User: The target is a bacterial GIY-YIG domain-containing protein.

Target sequence: MYFLYILRSIKNGMFYIGSTNNLERRIAEHNSNRSRYTKNKGPFELSYKEEYNTNSEAKKREYYLKSLKSKKVIEKLINGPIV

Starting nanobody, numbered sequentially along the chain: EVQLLESGGGLVQPGGSLRLSCAASGFTVNYNYMSWVRQAPGKGPEWVSGIRAFGSTTYYADSVQGRFTISRDNSKNTLYLQMNSLRAEDTAVYYCARNPYGYPRNPRRGLEFESRGQGTLVTVSS

Modelled complex:
């Protein structure tokens, strides 16, 4: 099982997008300042996830979402349909 | 695997108090937006309260504001709901939930939350 995930920095409100085969370990790494990508940007809240059967699918989704470079689009994705 | 176990419900008189607990395993409560949701007999689920990761930011439905307090103990990986000044309309099965869609989210029927336990029954009756 592979995951796309989105974290929100409690410190600055920015979103960080990644993919992994072990979601809880990866979140813990970000929150222990053991990821160079997010070094000193924490702490982080898990704000969104999607499950995929393959690493390739999760990676494609990650790169797509990163390419959007839009906080508003990410916020709409995280919040889902308004009901 | 992710598991949530609610406890602390019971029969209480109007005006009474209860403290609910939610023991979590398979994930870290402190890294997640956590919420309490309740379901009264014959009704759909109603969001009650939420707490953001790491911080003390808490949110309450209007119906419980000022009476209920959400909290957590990170050393026990446990979420709590302190319920004071209970009323008959608070009678419900109470569930804790991890909601990976974060706040602000309207916790209505059909809201996606990853996991909840079997719930704990709170009955407020004379």
């Amino acid at each position: 099982m592979y995951f796309l995930y989105i974290l929100r920095s409690i410190k600055n409100g920015m979103f960080y997008i990644g993919s992994t085969n072990n979601l809880e370990r990866r979140i813990a790494e970000h929150n222990s300042n053991r990821s160079r990508y997010t070094k000193n940007k924490g702490p982080f809240e898990l704000s969104y996830k999607e499950e995929y059967n393959t690493n390739s699918e999760a990676k494609k989704r990650e790169y797509y979402l990163k390419s959007l470079k839009s906080k508003k689009v990410i916020e709409k994705l995280i919040n889902g349909p308004i009901v | 695997e992710v598991q949530l176990l609610e406890s602390g419900g019971g029969l209480v008189q109007p005006g009474g108090s209860l403290r609910l607990s939610c023991a979590a395993s398979g994930f870290t409560v402190n890294y997640n937006y956590m919420s309490w949701v309740r379901q009264a007999p014959g009704k759909g689920p109603e969001w009650v309260s939420g707490i953001r990761a790491f911080g003390s930011t808490t949110y309450y439905a209007d119906s419980v504001q000022g009476r209920f307090t959400i909290s957590r103990d990170n050393s026990k990986n446990t979420l709590y709901l302190q319920m004071n000044s209970l009323r008959a309309e608070d009678t419900a099965v109470y569930y804790c939930a991890r909601n990976p869609y974060g706040y602000p989210r309207n916790p209505r029927r059909g809201l996606e939350f990853e996991s909840r336990g079997q719930g704990t029954l709170v009955t407020v009756s004379s």

Reply: All structures and binding outcomes here are computed predictions, not experimental measurements.

User: Consider Y31M in the binder. Does it raise, lower, or preserve binding?

Reply: It sharply lowers predicted binding. Y31 in CDR1 rests against the target's helical I27, A28 and N31 and forms a backbone hydrogen bond with its L46. Methionine yields no reliable pose, perhaps because a flexible chain cannot replace the broad ring.

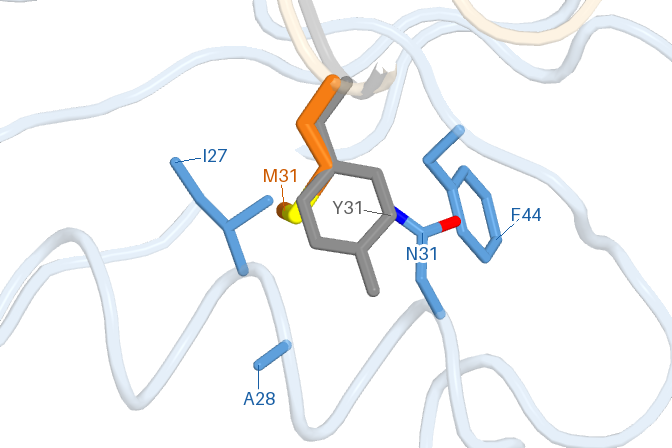
Y31M (old side chain gray, new orange) with target I27, A28, N31 and F44 in blue. The close-ups each come from a single predicted structure, whose polar contacts are dashed; only those that persist from model to model count as bonds in the text.

User: Would dropping E112W from the panel mean missing a better binder?

Reply: No, predicted binding is about the same. Neither residue makes a steady target contact from this CDR3 position, though binder F54 loses its packing against target F44. The starting design remains the incumbent.

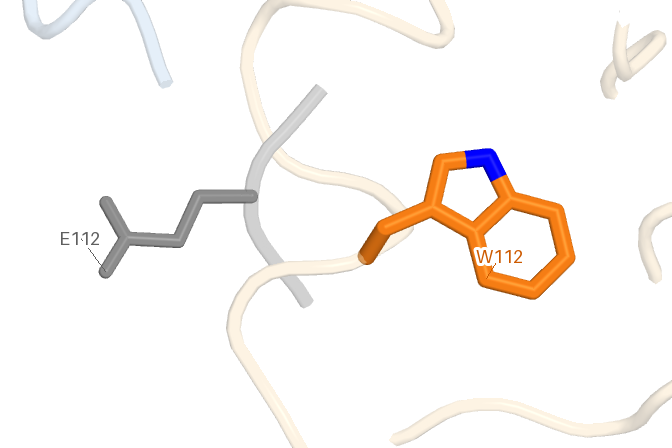
E112W, with no target residue close enough to draw.

User: Would the binder bind better or worse after R98K?

Reply: Worse, by prediction. R98 in CDR3 forms a salt bridge with target E24. Lysine keeps the charge but leaves the pose uncertain, suggesting that arginine's reach or forked tip matters.

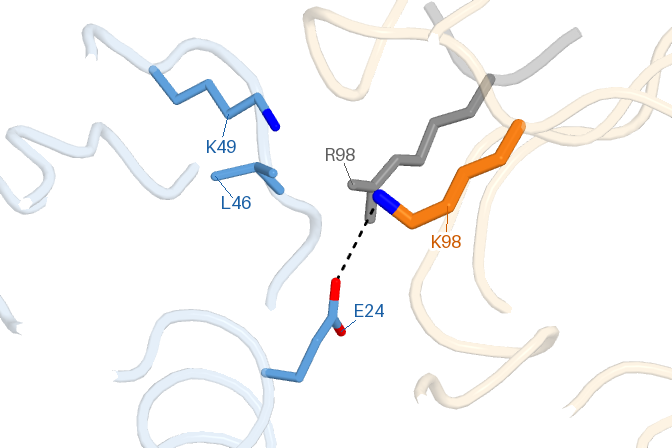
R98K with target E24, L46 and K49.

User: Does F54W raise, lower, or preserve binding?

Reply: It raises predicted binding and joins the incumbent. F54 in CDR2 lies against target I10, N31, P43 and F44. Tryptophan keeps the first three contacts and hydrogen-bonds to the F44 backbone, which a phenylalanine ring cannot do. That plausibly outweighs the loss of a backbone hydrogen bond between binder P100 and target Y48.

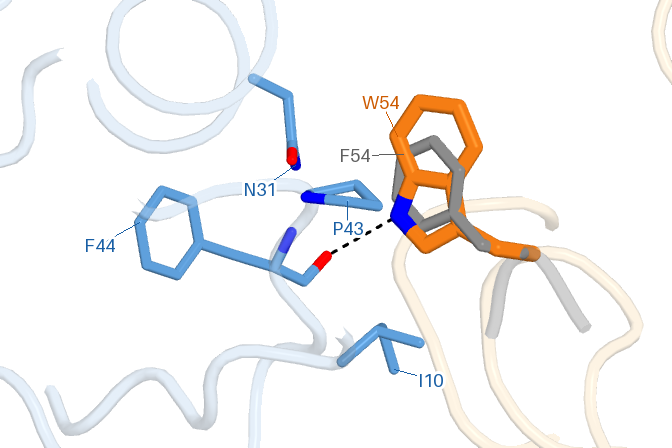
F54W with target I10, N31, P43 and F44.

User: If I skip T28I, do I miss a better binder?

Reply: No, it is expected to bind similarly, so the incumbent stands. T28 in CDR1 only grazes target E24, and isoleucine finds no lasting contact, so little seems at stake.

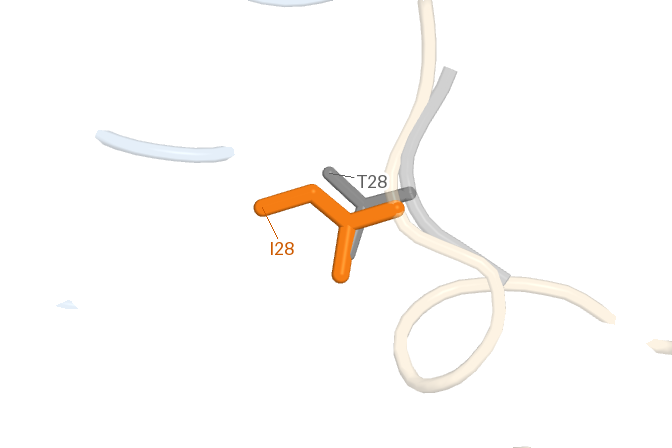
T28I, with no target residue near enough to show.

User: Is binding better or worse after Y31H?

Reply: Far worse in the prediction, with no dependable pose. Histidine is aromatic, but its smaller, more polar ring probably cannot cover target I27, A28 and N31 as tyrosine does.

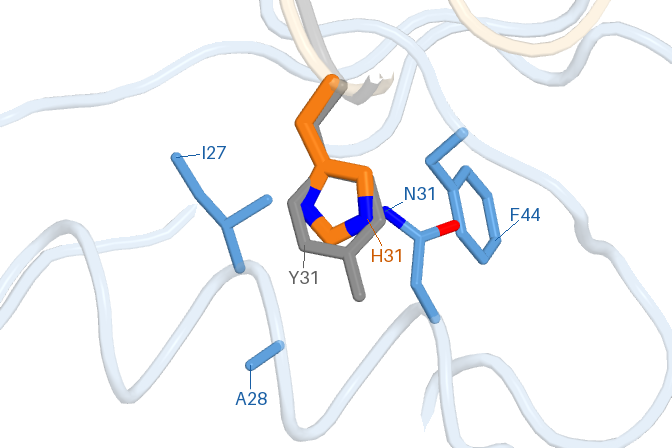
Y31H overlaid on the earlier pose, with target I27, A28, N31 and F44.

User: Consider W54V. What happens to binding?

Reply: Predicted binding falls steeply, and the variant cannot be placed with confidence. Valine is hydrophobic, but it lacks the side-chain donor for the target's F44 backbone and is probably too short to span I10, N31 and P43.

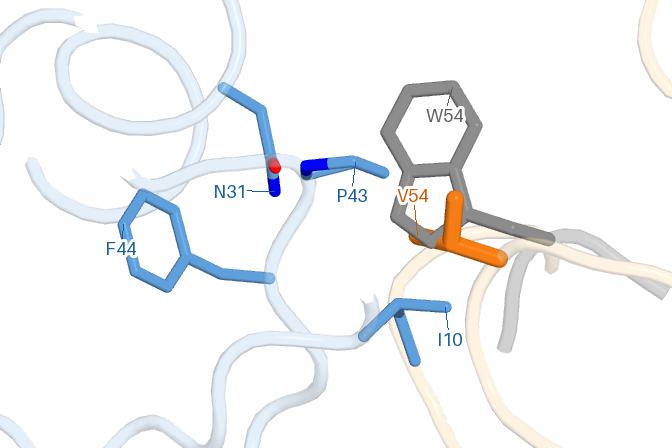
W54V overlaid on the earlier pose, with target I10, N31, P43 and F44.

User: Would leaving out P104I cost me a better binder?

Reply: No, computed binding is about level, and the incumbent stays. P104 in CDR3 just brushes target N79, while isoleucine has no steady partner. The pose shifts without apparent benefit.

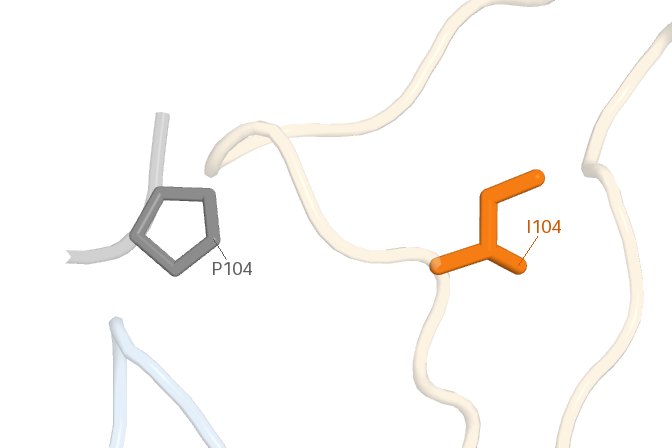
P104I in the new pose, with no target residue close enough to draw.

User: Would R52N with N106L bind better or worse?

Reply: Far worse, as modelled, with no trustworthy pose. R52 in CDR2 forms a salt bridge with target E45, despite the target's positive R8 nearby, and neutral asparagine cannot replace it. N106 in CDR3 has no steady contact, so the lost bridge is a plausible cause, but the two effects are not separated.

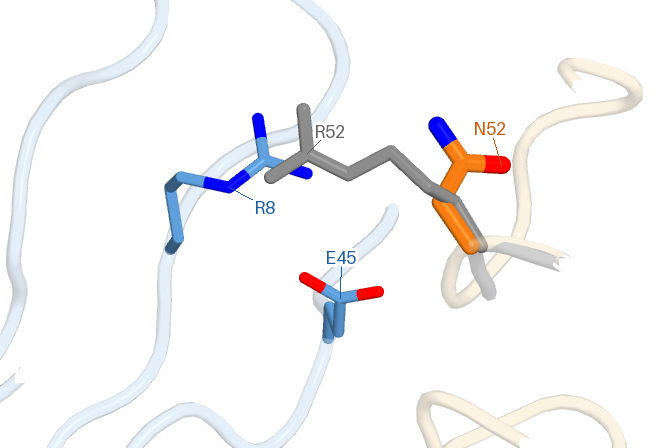
R52N overlaid on the earlier pose, with target R8 and E45.

User: Does S56Y raise, lower, or preserve binding?

Reply: It lowers predicted binding. S56 in CDR2 lightly touches target I10, and tyrosine leaves the pose unresolved. A large ring may crowd this edge, though the contacts do not establish that.

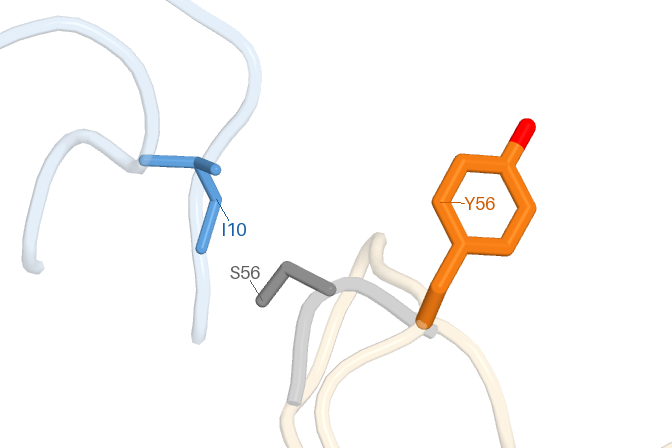
S56Y overlaid on the earlier pose, with target I10.

User: Would I miss a better binder by dropping W54S?

Reply: No, predicted binding declines greatly, and no convincing pose emerges. Small, polar serine presumably gives up the packing against target I10, N31 and P43. Like valine, it points to a need for a large ring.

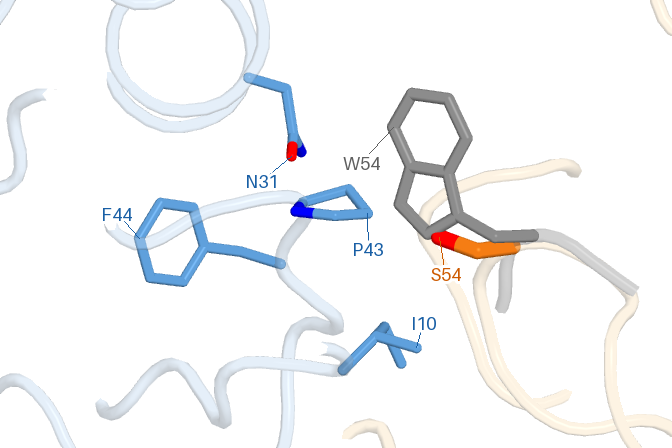
W54S overlaid on the earlier pose, with target I10, N31, P43 and F44.

User: Better or worse after R52E?

Reply: Far worse, by prediction, with the placement uncertain. Glutamate might suit target R8, but it replaces the salt bridge to target E45 with likely repulsion. E45 appears to be the partner that matters.

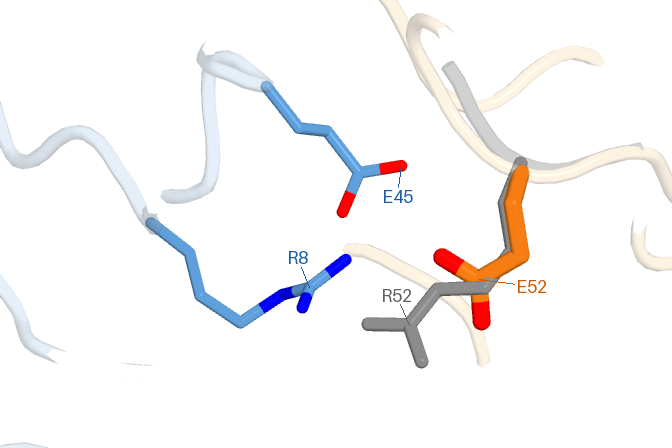
R52E overlaid on the earlier pose, with target R8 and E45.

User: Consider W54F with R109G. Does binding rise, fall, or hold?

Reply: It is predicted to fall. Phenylalanine lies against target I10, P43 and F44 but loses the N31 contact and the F44 hydrogen bond. In CDR3, glycine removes R109's hydrogen bonds to the target backbone at I78 and N79, along with its packing against N79. Either substitution could contribute.

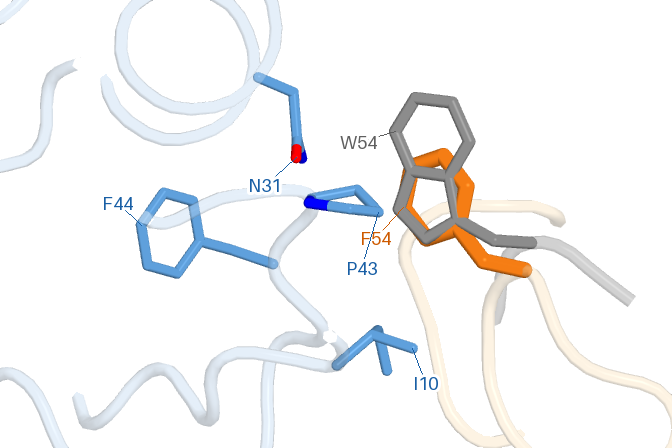
W54F with target I10, N31, P43 and F44.

User: Would omitting Y31Q with P100A mean missing a better binder?

Reply: No, modelled binding is much weaker, without a reliable pose. Glutamine removes the ring that covers the target helix, while alanine replaces a CDR3 proline that skims target S47, Y48 and K49. The earlier Y31 variants suggest that ring loss could suffice, but alanine's share is unknown.

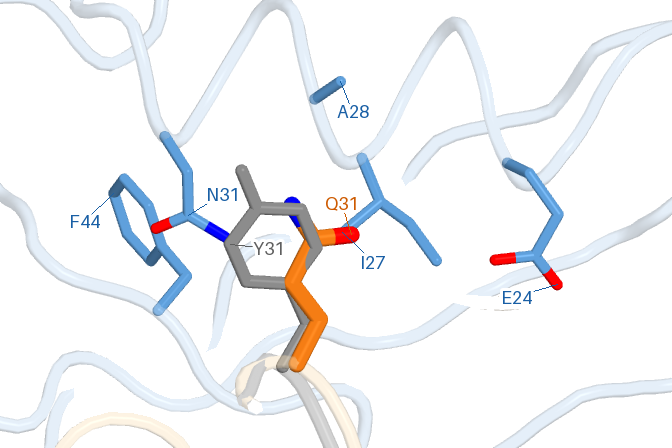
Y31Q overlaid on the earlier pose, with target E24, I27, A28, N31 and F44.

User: Would binding be better or worse after R52Y with E114I?

Reply: Far worse in the prediction, and the pose is in doubt. The substitutions remove the charges behind two salt bridges, from R52 to target E45 and from CDR3's E114 to target K49. Any relief of repulsion between E114 and target E51 apparently fails to compensate.

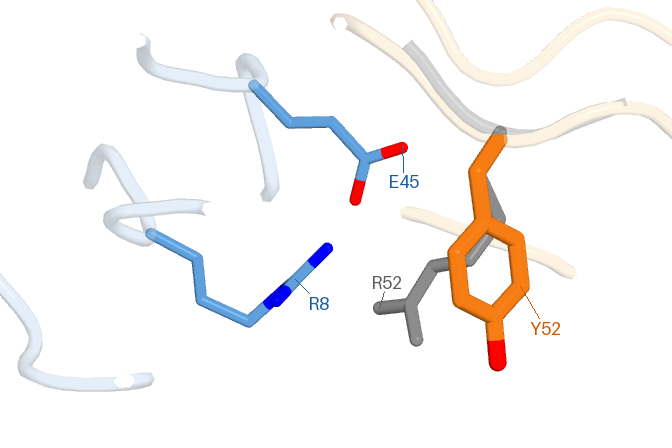
R52Y overlaid on the earlier pose, with target R8 and E45.

User: Does P100V with E112W raise, lower, or preserve binding?

Reply: It raises predicted binding, and both enter the incumbent. The pose shifts, and where proline only skims the surface, valine settles against the target's strand residues L46 and K49. W112 has no steady contact. Since E112W alone changes little, valine's nonpolar packing is a plausible explanation, but no variant isolates it.

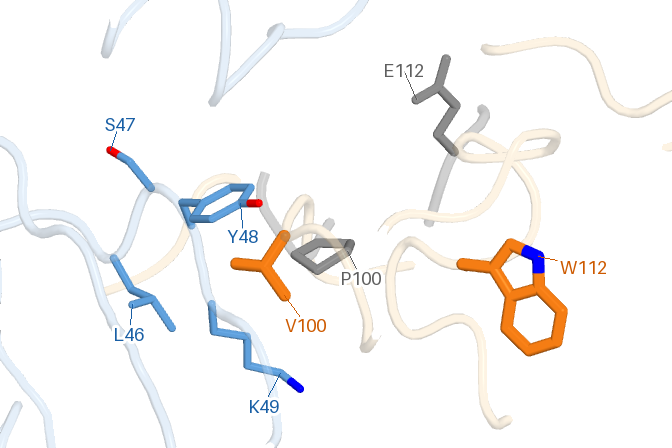
P100V and E112W with target L46, S47, Y48 and K49.

User: If I drop W54F with R105G, do I lose a better binder?

Reply: No, expected binding declines. Phenylalanine keeps contact with target I10, N31 and P43 but again forfeits the F44 hydrogen bond. Glycine removes the faint contacts of CDR3's R105 with target Y48 and E50, and binder V100 loses its packing against target L46. This fits a preference for W54, though R105G may contribute.

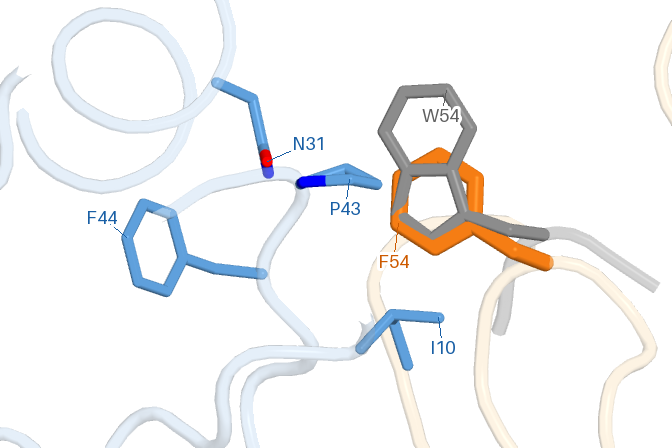
W54F with target I10, N31, P43 and F44.

User: Would the binder bind better or worse after Y33L?

Reply: Better, as predicted, making this the incumbent. Y33 in CDR1 hardly reaches target E45 and L46, whereas leucine nestles against target E45 and I82. Binder R52 gains a hydrogen bond to the target's V83 backbone, and binder Y59 now meets I82. The smaller hydrophobic side chain may let the target's C-terminal tail settle closer.

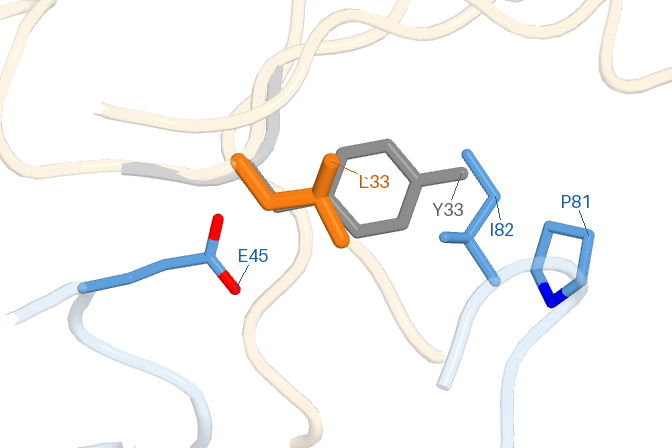
Y33L with target E45, P81 and I82.

User: Consider R52Q. Does it raise, lower, or preserve binding?

Reply: It greatly lowers predicted binding, leaving no credible pose. Glutamine can donate hydrogen bonds, but it cannot form the salt bridge with target E45 and may fall short of the target's V83 backbone.

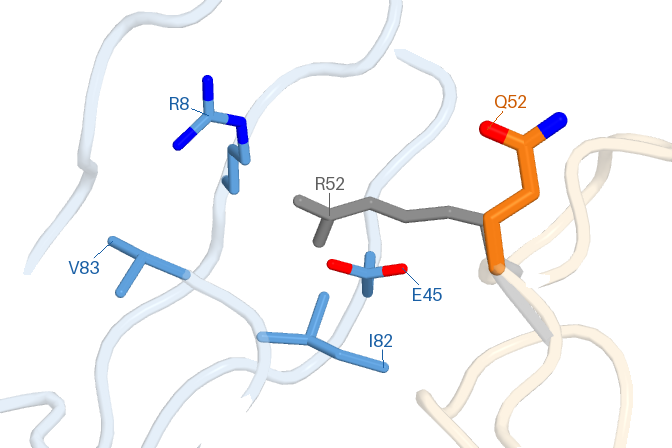
R52Q overlaid on the earlier pose, with target R8, E45, I82 and V83.

User: Which design is best overall?

Reply: The one carrying Y33L, F54W, P100V and E112W. It is predicted to bind far better than the start, with moderate confidence in its interface.

Final sequence: EVQLLESGGGLVQPGGSLRLSCAASGFTVNYNLMSWVRQAPGKGPEWVSGIRAWGSTTYYADSVQGRFTISRDNSKNTLYLQMNSLRAEDTAVYYCARNVYGYPRNPRRGLWFESRGQGTLVTVSS

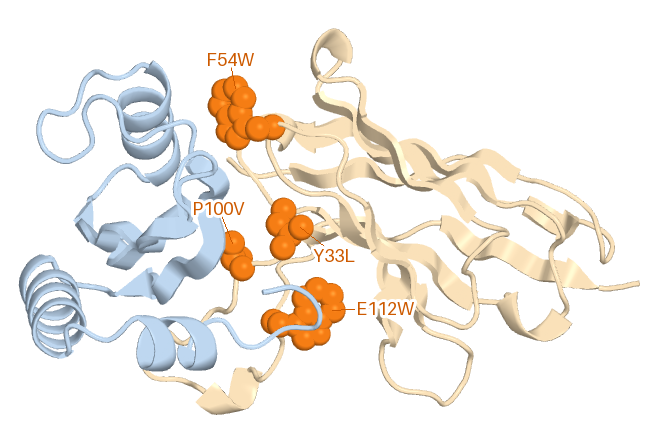
The final complex, with the target pale blue, the binder pale orange and the substituted side chains as orange spheres.

User: What does this target want from a binder?

Reply: The predictions favor two aromatic anchors: Y31 against the target's I27, A28 and N31, and W54 against its I10, N31 and P43, with a hydrogen bond to the F44 backbone. They also favor arginines at binder positions 52 and 98, paired with target E45 and E24.

Compact hydrophobic side chains appear to suit position 33, against target E45 and I82, and probably 100, against target L46 and K49. In the final model, binder W47, Y59 and W112 also line the target's tail, and binder E114 pairs with target K49, though the individual value of these contacts is unestablished.

The predictions argue against replacing Y31, shrinking W54, neutralizing or reversing R52, or placing lysine at 98 or tyrosine at 56. Isoleucine at the peripheral positions 28 or 104 brings no predicted gain.